# A minibinder against bacterial S-adenosylhomocysteine hydrolase

The starting design was a 72-residue helical minibinder that lay against bacterial S-adenosylhomocysteine hydrolase with its first and third helices. Every structure and effect described here was computed, and nothing rests on a binding measurement.

Target sequence: MNIKKHYNTAFRAELINKINCIKSRVFSRDDLTKDHSNREQLRLNRALRTFIDEGIIIKIAHGLFAKAEPMTIPGRDTQPVLTEPFEAVATEALDKLGIKWELGSAIRDYNAGKTTQVPAVFSVRLKSRFRGSIHAEGRKLIFEGGINAR

Starting design: MNIYIEGIEVGLWAYQNAPKFSIPEQERHIEGMERAAANPRVSDTDRKALEILIRRLKKYVAYEKKITGEDQ

Structure prediction before any mutation:
Amino acid sequence: MNIKKHYNTAFRAELINKINCIKSRVFSRDDLTKDHSNREQLRLNRALRTFIDEGIIIKIAHGLFAKAEPMTIPGRDTQPVLTEPFEAVATEALDKLGIKWELGSAIRDYNAGKTTQVPAVFSVRLKSRFRGSIHAEGRKLIFEGGINAR
Amino acid sequence: MNIYIEGIEVGLWAYQNAPKFSIPEQERHIEGMERAAANPRVSDTDRKALEILIRRLKKYVAYEKKITGEDQ
Repeated sequence: MNIKKHYNTAFRAELINKINCIKSRVFSRDDLTKDHSNREQLRLNRALRTFIDEGIIIKIAHGLFAKAEPMTIPGRDTQPVLTEPFEAVATEALDKLGIKWELGSAIRDYNAGKTTQVPAVFSVRLKSRFRGSIHAEGRKLIFEGGINAR
Repeated sequence: MNIYIEGIEVGLWAYQNAPKFSIPEQERHIEGMERAAANPRVSDTDRKALEILIRRLKKYVAYEKKITGEDQ
């Protein structure tokens, strides 16, 4: 047995265990290792790319990941899908980035009793600056009004 | 539409359009998919896809209840 291959298998298993034990829907590289050396970070990067290719995580924003599982629909390619609702993952990603936000006005109006139907489109209003995007499964988090800064 | 008791294409449509449905309608979609997944004539591959869609729609319903306060 190749000693180098065995070590990488142990490292993979350790990372999978860490990911499975994370309670939050969103995690970063810092949640997986305290070792900031270039060698460890390169090793982590390769493992994360492999997990993405396998469909067990999705990169949802720069430096942020969420748990996923591969799904095969007959007549379609296997594709990764989030294990939690996109809306919950995407707003938790804003929290992890330190971005202030609130539910979009349509949801707030529904919660206030001004309308009787839950809005068909989920959006948020940003209350602090954010220049990136949050995405998965061909969807992006929609920002009400298109304004990213206050 | 009577698609709530049918296969994977119906389940995928229900998930993709989940925000357009009331919580009781979404719960009926889940029940329909559960009946389809319990059908012994459904292939293992189709059953696995239905089970993933069921889990995802249940989690969406739980999330929607939380953000609208309907879980109280």

Helix 3 supplied most of the interface. Its Ile52, Leu53 and Arg55 covered target Glu69 and Met71, while its Arg56 and Lys59 hydrogen-bonded to the target's backbone and formed salt bridges. Further along, binder Tyr60 and Tyr63 lay near target Glu87, and the binder's C-terminal end reached target Tyr110 and Asn111. On helix 1, Ile8 and Leu12 rested on the target loop carrying Ile73.

## Helix 3 and the surface around target Pro85

The first mutant had asparagine in place of Asp46 and histidine in place of Lys59, and computed binding went down. Asn46, like the aspartate, only grazed target Pro74. His59 kept the hydrogen bond to the backbone of target Thr83 but lost the packing and salt bridge with target Glu84. A shorter, mostly neutral side chain probably suited that acidic neighbor less well.

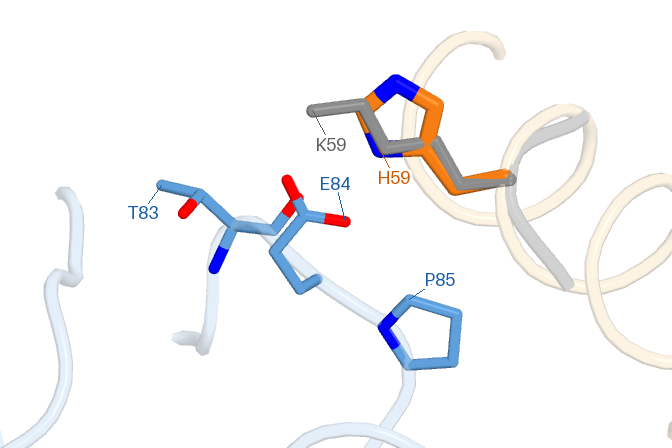
Histidine in place of Lys59 near target Thr83, Glu84 and Pro85, with the old side chain gray, the new one orange and target residues blue. Throughout, dashed lines are the polar contacts of just the one model drawn; the description keeps to bonds found in a majority of the models.

With histidine in place of Ile52 and isoleucine in place of Tyr63, the design scored far below the start. Ile52 had rested on target Glu69 and Met71, and Tyr63 on target Pro85, Glu87 and Ala88. No reliable pose emerged, so the loss could not be traced to either patch.

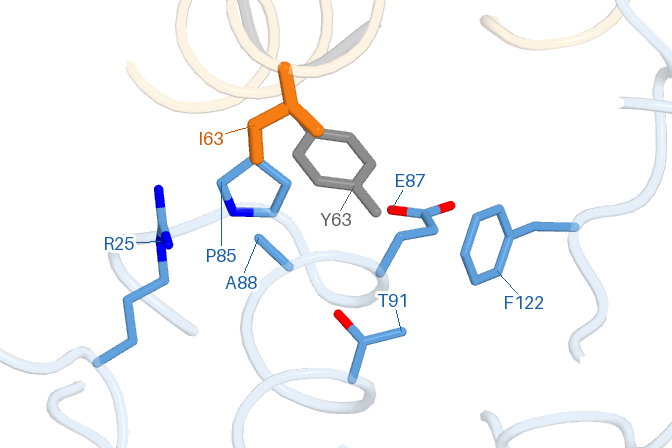
Isoleucine in place of Tyr63, laid onto the earlier pose, with target Arg25, Pro85, Glu87, Ala88, Thr91 and Phe122.

Histidine in place of Glu9 and arginine in place of Ile67 left computed binding about level, and the start remained the running best. Position 9 had no steady contact either way. Arg67 traded a backbone hydrogen bond to target Asn111 for packing against target Leu103 and Phe122, changes that may have cancelled out.

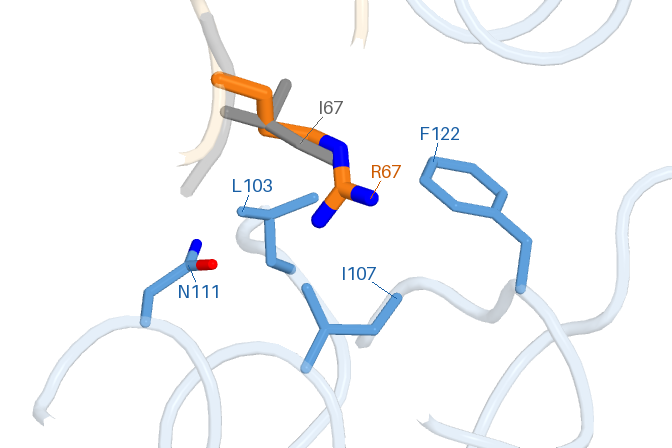
Arginine in place of Ile67, with target Leu103, Ile107, Asn111 and Phe122.

A mutant with arginine in place of Lys59 and phenylalanine in place of Tyr63 scored about the same as the start and was not kept. Arg59 held the backbone of target Thr83 but lost target Glu84, so losing that salt bridge did not always bring a net cost. Phe63 preserved an aromatic ring against target Glu87 and Ala88, exchanging target Pro85 for Phe122.

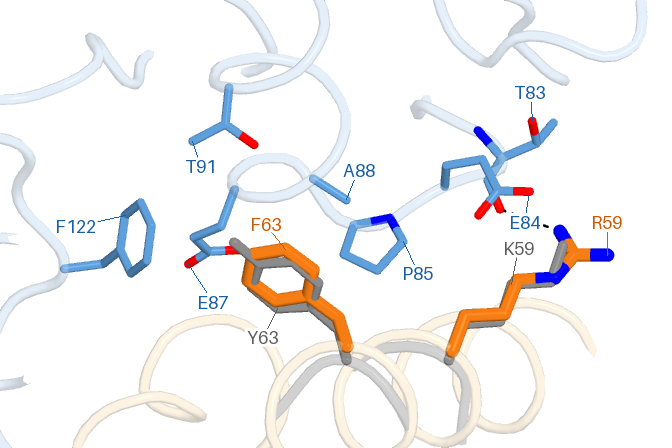
Phenylalanine in place of Tyr63 and arginine in place of Lys59, with target Thr83, Glu84, Pro85, Glu87 and Phe122.

Tyrosine in place of Arg55 and valine in place of Arg56 were predicted to weaken binding. The arginines had formed salt bridges with target Glu69 and Glu137, respectively. Without them the binder took a different pose, with Tyr55 near target Ile107 and Phe122, and Val56 on target Pro85 and Glu87. The charged pair may have helped position the helix.

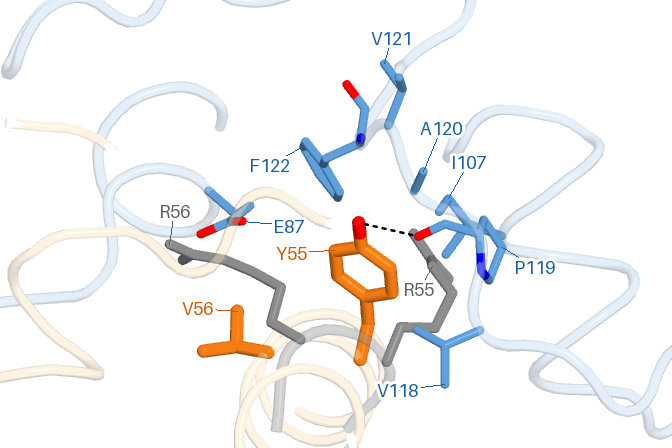
Tyrosine in place of Arg55 and valine in place of Arg56, with the old binder laid onto the new pose near target Glu87, Ile107, Pro119 and Phe122.

With aspartate in place of Ile5 and histidine in place of Tyr60, computed binding went up, and this mutant became the running best. Neither residue at position 5 had a steady contact, and His60 only brushed target Pro85 and Glu87, whereas tyrosine had packed against that glutamate. Elsewhere, binder Tyr15 gained a hydrogen bond to target Glu137, and binder Thr45 settled on target Thr72 and Pro74. The benefit may therefore have been indirect.

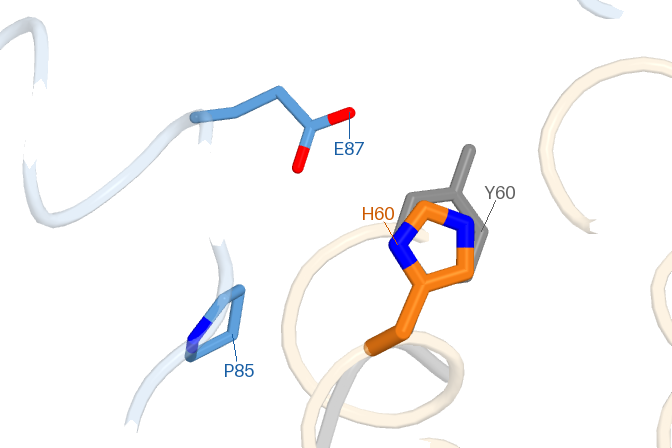
Histidine in place of Tyr60, beside target Pro85 and Glu87.

Tyrosine in place of His60, together with leucine in place of Ile67, scored below the new running best. Tyr60 returned to target Glu87 and Leu67 added packing on target Leu103 and Ile107, but binder Tyr15, Thr45 and Ala49 each lost contact with a target partner. Extra packing at one end of an interface can come with losses at the other.

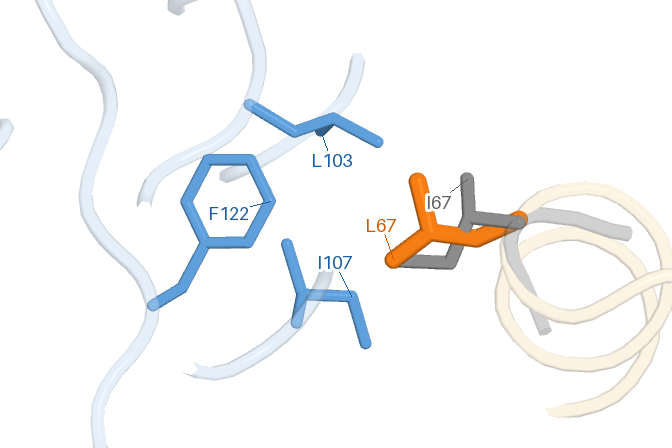
Leucine in place of Ile67, with target Leu103, Ile107 and Phe122.

## The target's Val81 strand and its neighbors

Valine in place of both Ile52 and Arg56 lowered computed binding. Val52 no longer reached target Met71. In the running best, Arg56 lay along the target from Val81 to Pro85, hydrogen-bonding to the backbone there and pairing with target Glu137, whereas Val56 touched only target Val81. Shorter reach and valine's modest helix propensity could both have contributed.

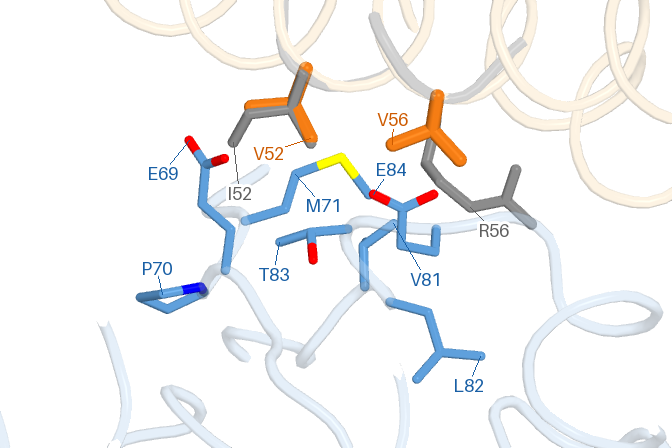
Valine in place of Arg56 and Ile52, with target Glu69 to Met71 and Val81 to Glu84.

Methionine in place of Leu53 and phenylalanine in place of Arg56 were predicted to weaken binding greatly. Leu53 had packed against target Met71, and a phenyl ring cannot donate the hydrogen bonds that Arg56 had made. The mutant could not be placed with confidence, however, so the cause stayed uncertain.

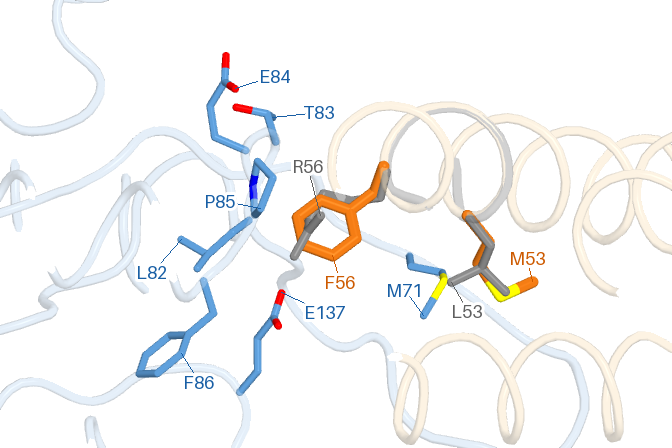
Phenylalanine in place of Arg56 and methionine in place of Leu53, with target Met71, Leu82 to Phe86 and Glu137.

The mutant carrying tyrosine in place of Leu12 and leucine in place of Arg56 scored below the running best. Tyr12 added contact with target Met71 and a hydrogen bond to target Gln79. Leu56 lay on target Val81 and Thr83 but made none of arginine's polar interactions, a loss that may have outweighed the additions on helix 1.

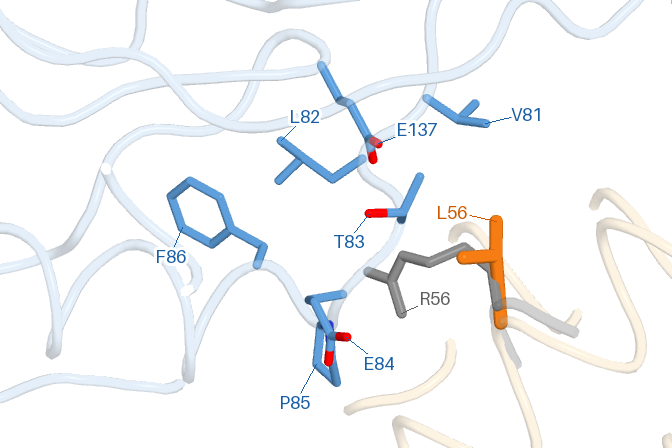
Leucine in place of Arg56, with target Val81 to Phe86 and Glu137.

With threonine in place of Lys59 and leucine in place of Glu64, computed binding went down sharply. Thr59 kept target Pro85 but lost both the backbone hydrogen bond to target Thr83 and the salt bridge to target Glu84. Binder Arg56 also parted from target Glu137. Since Glu64 had only skimmed target Val118, position 59 was the likelier cause, though it was not changed alone.

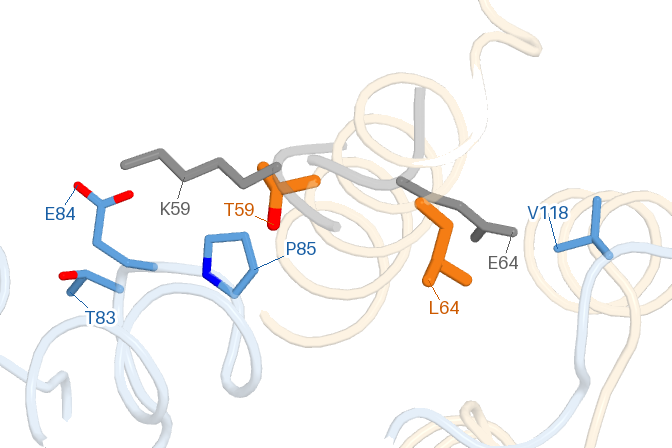
Threonine in place of Lys59 and leucine in place of Glu64, with target Thr83, Glu84, Pro85 and Val118.

Tryptophan in place of Lys59 and lysine in place of His60 scored far below the running best. There was no trustworthy pose from which to read new contacts. A bulky neutral ring may have been a poor replacement for the flexible lysine beside target Thr83 and Glu84, but Lys60 could also have mattered.

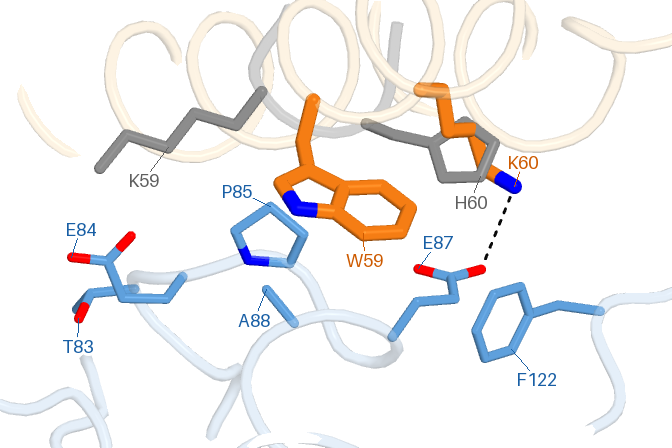
Tryptophan in place of Lys59 and lysine in place of His60, with target Thr83 to Pro85, Glu87, Ala88 and Phe122.

Aspartate in place of Leu12 and lysine in place of Arg56 brought a large fall in computed binding. Asp12 formed a salt bridge with target Arg76, but binder Glu9 lost its own bridge to that residue, and a carboxylate now sat against the target's nonpolar Ile73. Lys56 retained bonds to target Leu82 and Glu137 while packing less widely. Stripping water from Asp12 may have cost more than its charge pair repaid.

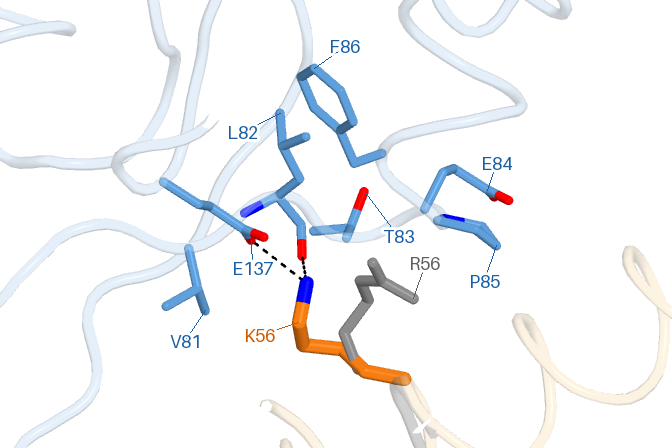
Lysine in place of Arg56, with target Val81 to Phe86 and Glu137.

Glutamate in place of Lys20 and isoleucine in place of Tyr63 were predicted to weaken binding severely. Position 20 gave up only a glancing contact with target Ala120. Ile63 stayed on target Pro85 but lost target Glu87 and Ala88. Both Ile63 mutants had now fared very poorly while the Phe63 mutant had held level, suggesting that this surface preferred a broad aromatic ring.

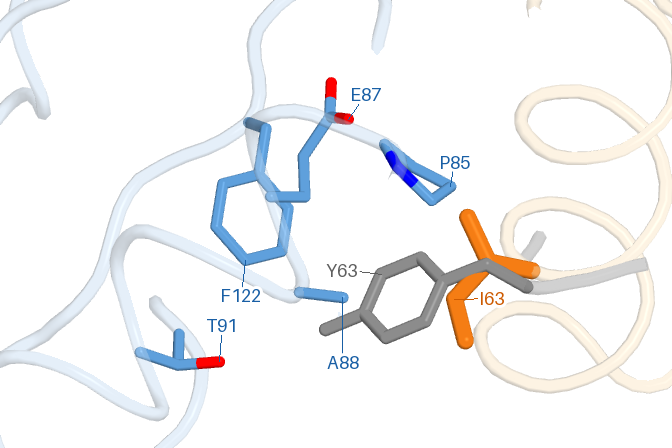
Isoleucine in place of Tyr63, with target Pro85, Glu87, Ala88, Thr91 and Phe122.

With glutamine in place of Glu9 and leucine in place of Arg56, the mutant scored below the running best. Gln9 exchanged the salt bridge with target Arg76 for a hydrogen bond to the backbone of target Pro74. Leu56 again offered only packing on target Val81 and Thr83. Both substitutions removed charge pairs, and either could have been responsible.

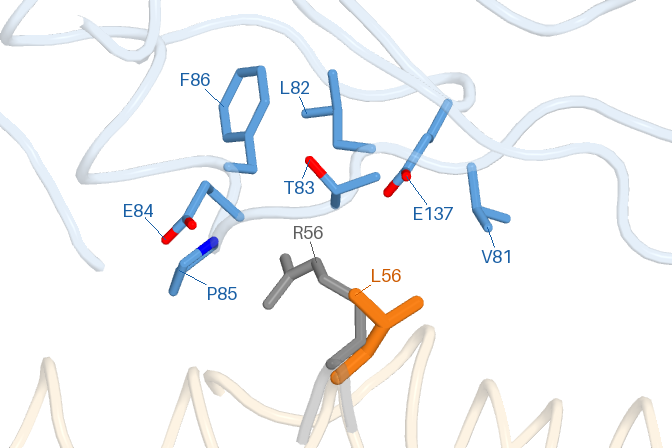
Leucine in place of Arg56, beside target Val81 to Phe86 and Glu137.

## Across the interface, from target Pro74 to Phe122

Alanine in place of both Ile8 and Asp46 was predicted to strengthen binding, and the pair was carried forward. Ala8 still touched target Ile73, and Ala46 packed against target Pro74, which the aspartate had hardly met. Binder Asp5 and Glu9 gained packing on the same loop, while binder Arg56 lost its contacts with target Glu84. Small nonpolar side chains may have let the loop nestle closer.

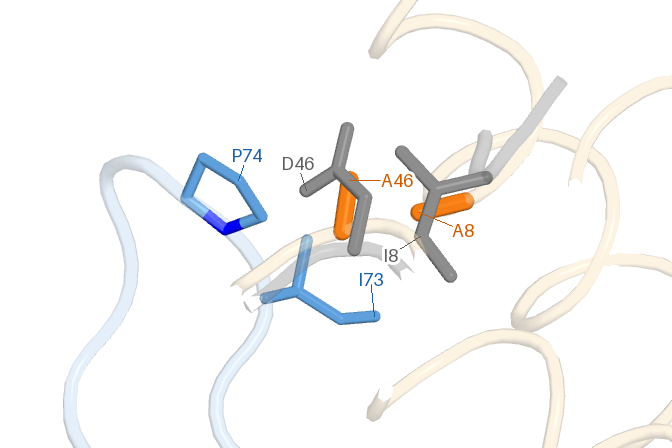
Alanine in place of Ile8 and Asp46, with target Ile73 and Pro74.

Arginine in place of Glu6 and glycine in place of Pro19 left computed binding essentially unchanged, and neither was kept. Position 6 made no lasting contact, and both residues at position 19 merely brushed target Pro119 and Ala120. These peripheral sites seemed to contribute little.

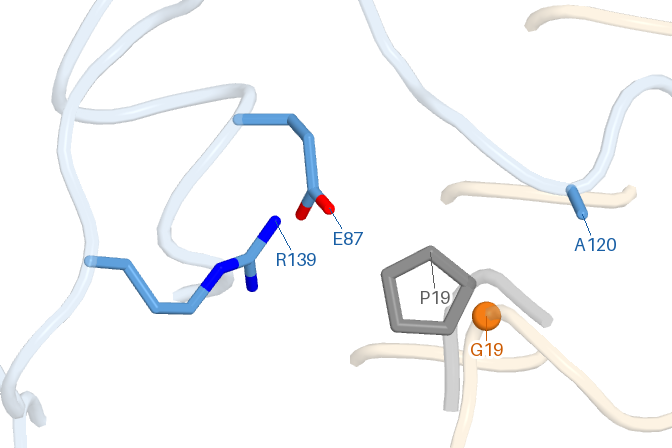
Glycine in place of Pro19, with target Glu87, Ala120 and Arg139.

With leucine in place of Ala46 and alanine in place of Leu53, computed binding went down. Leu46 still met target Pro74, but binder Asp5, Ala8 and Glu9 lost packing on that loop, and Ala53 scarcely reached target Met71. Too much bulk at one site, too little at the other, or both could explain the decline.

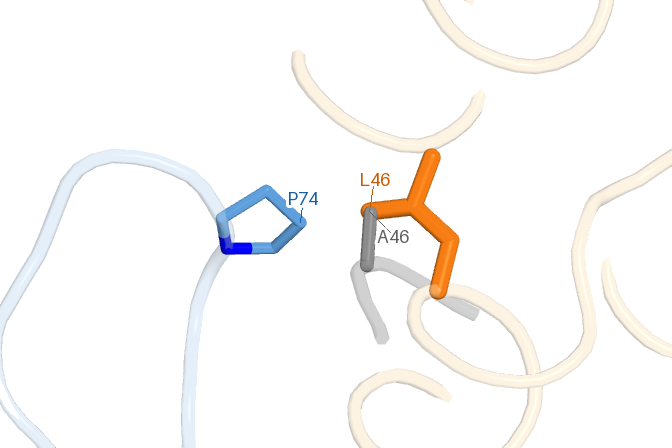
Leucine in place of Ala46, beside target Pro74.

Alanine in place of Arg56 and tryptophan in place of Tyr63 scored above the running best, and both were kept. Arg56, by then paired with target Glu69, gave up that salt bridge and its hydrogen bond to target Leu82, leaving alanine in faint contact with the strand. Trp63 retained target Pro85 and Glu87 and exchanged target Ala88 for Phe122. The larger ring, perhaps helped by alanine's high helix propensity, may have outweighed the losses. Arginine at position 56 was evidently dispensable in this setting.

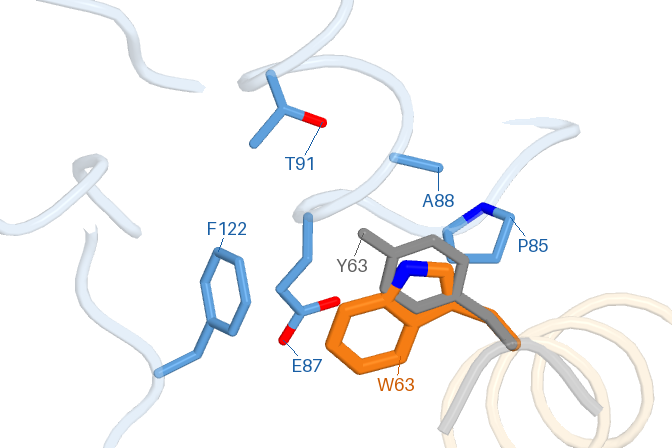
Tryptophan in place of Tyr63, with target Pro85, Glu87, Ala88, Thr91 and Phe122.

## The interface as a whole

That last mutant was the best overall, scoring far above the start with a confidently predicted interface. It carried Asp5, Ala8, Ala46, Ala56, His60 and Trp63.

Final design: MNIYDEGAEVGLWAYQNAPKFSIPEQERHIEGMERAAANPRVSDTARKALEILIRALKKHVAWEKKITGEDQ

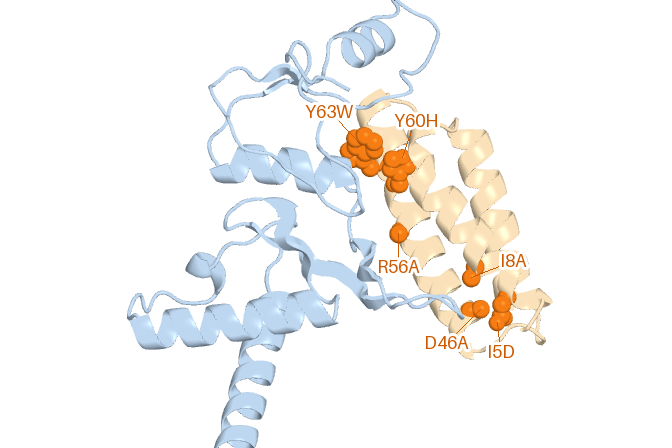
The final complex, with the target pale blue, the binder pale orange and side chains that differ from the start as orange spheres.

The predictions favored an aromatic ring at binder position 63, near target Pro85, Glu87 and Phe122, and a long, positive side chain at 59 that could reach the backbone of target Thr83. They also favored alanines at 8 and 46 against the target's Ile73 and Pro74, and histidine over tyrosine at 60, where it finally hydrogen-bonded to target Glu87. The best design kept nonpolar Leu12 on target Ile73, Ile52 and Leu53 on target Met71, and Arg55 paired with target Glu69.

Because substitutions came in pairs, each preference remains an inference. With that caution, the predictions argued against isoleucine at binder position 63, histidine, threonine or tryptophan at 59, aspartate at 12, and smaller side chains at 52 and 53. At 56 they favored arginine, or alanine accompanied by Trp63, over valine, leucine, phenylalanine or lysine.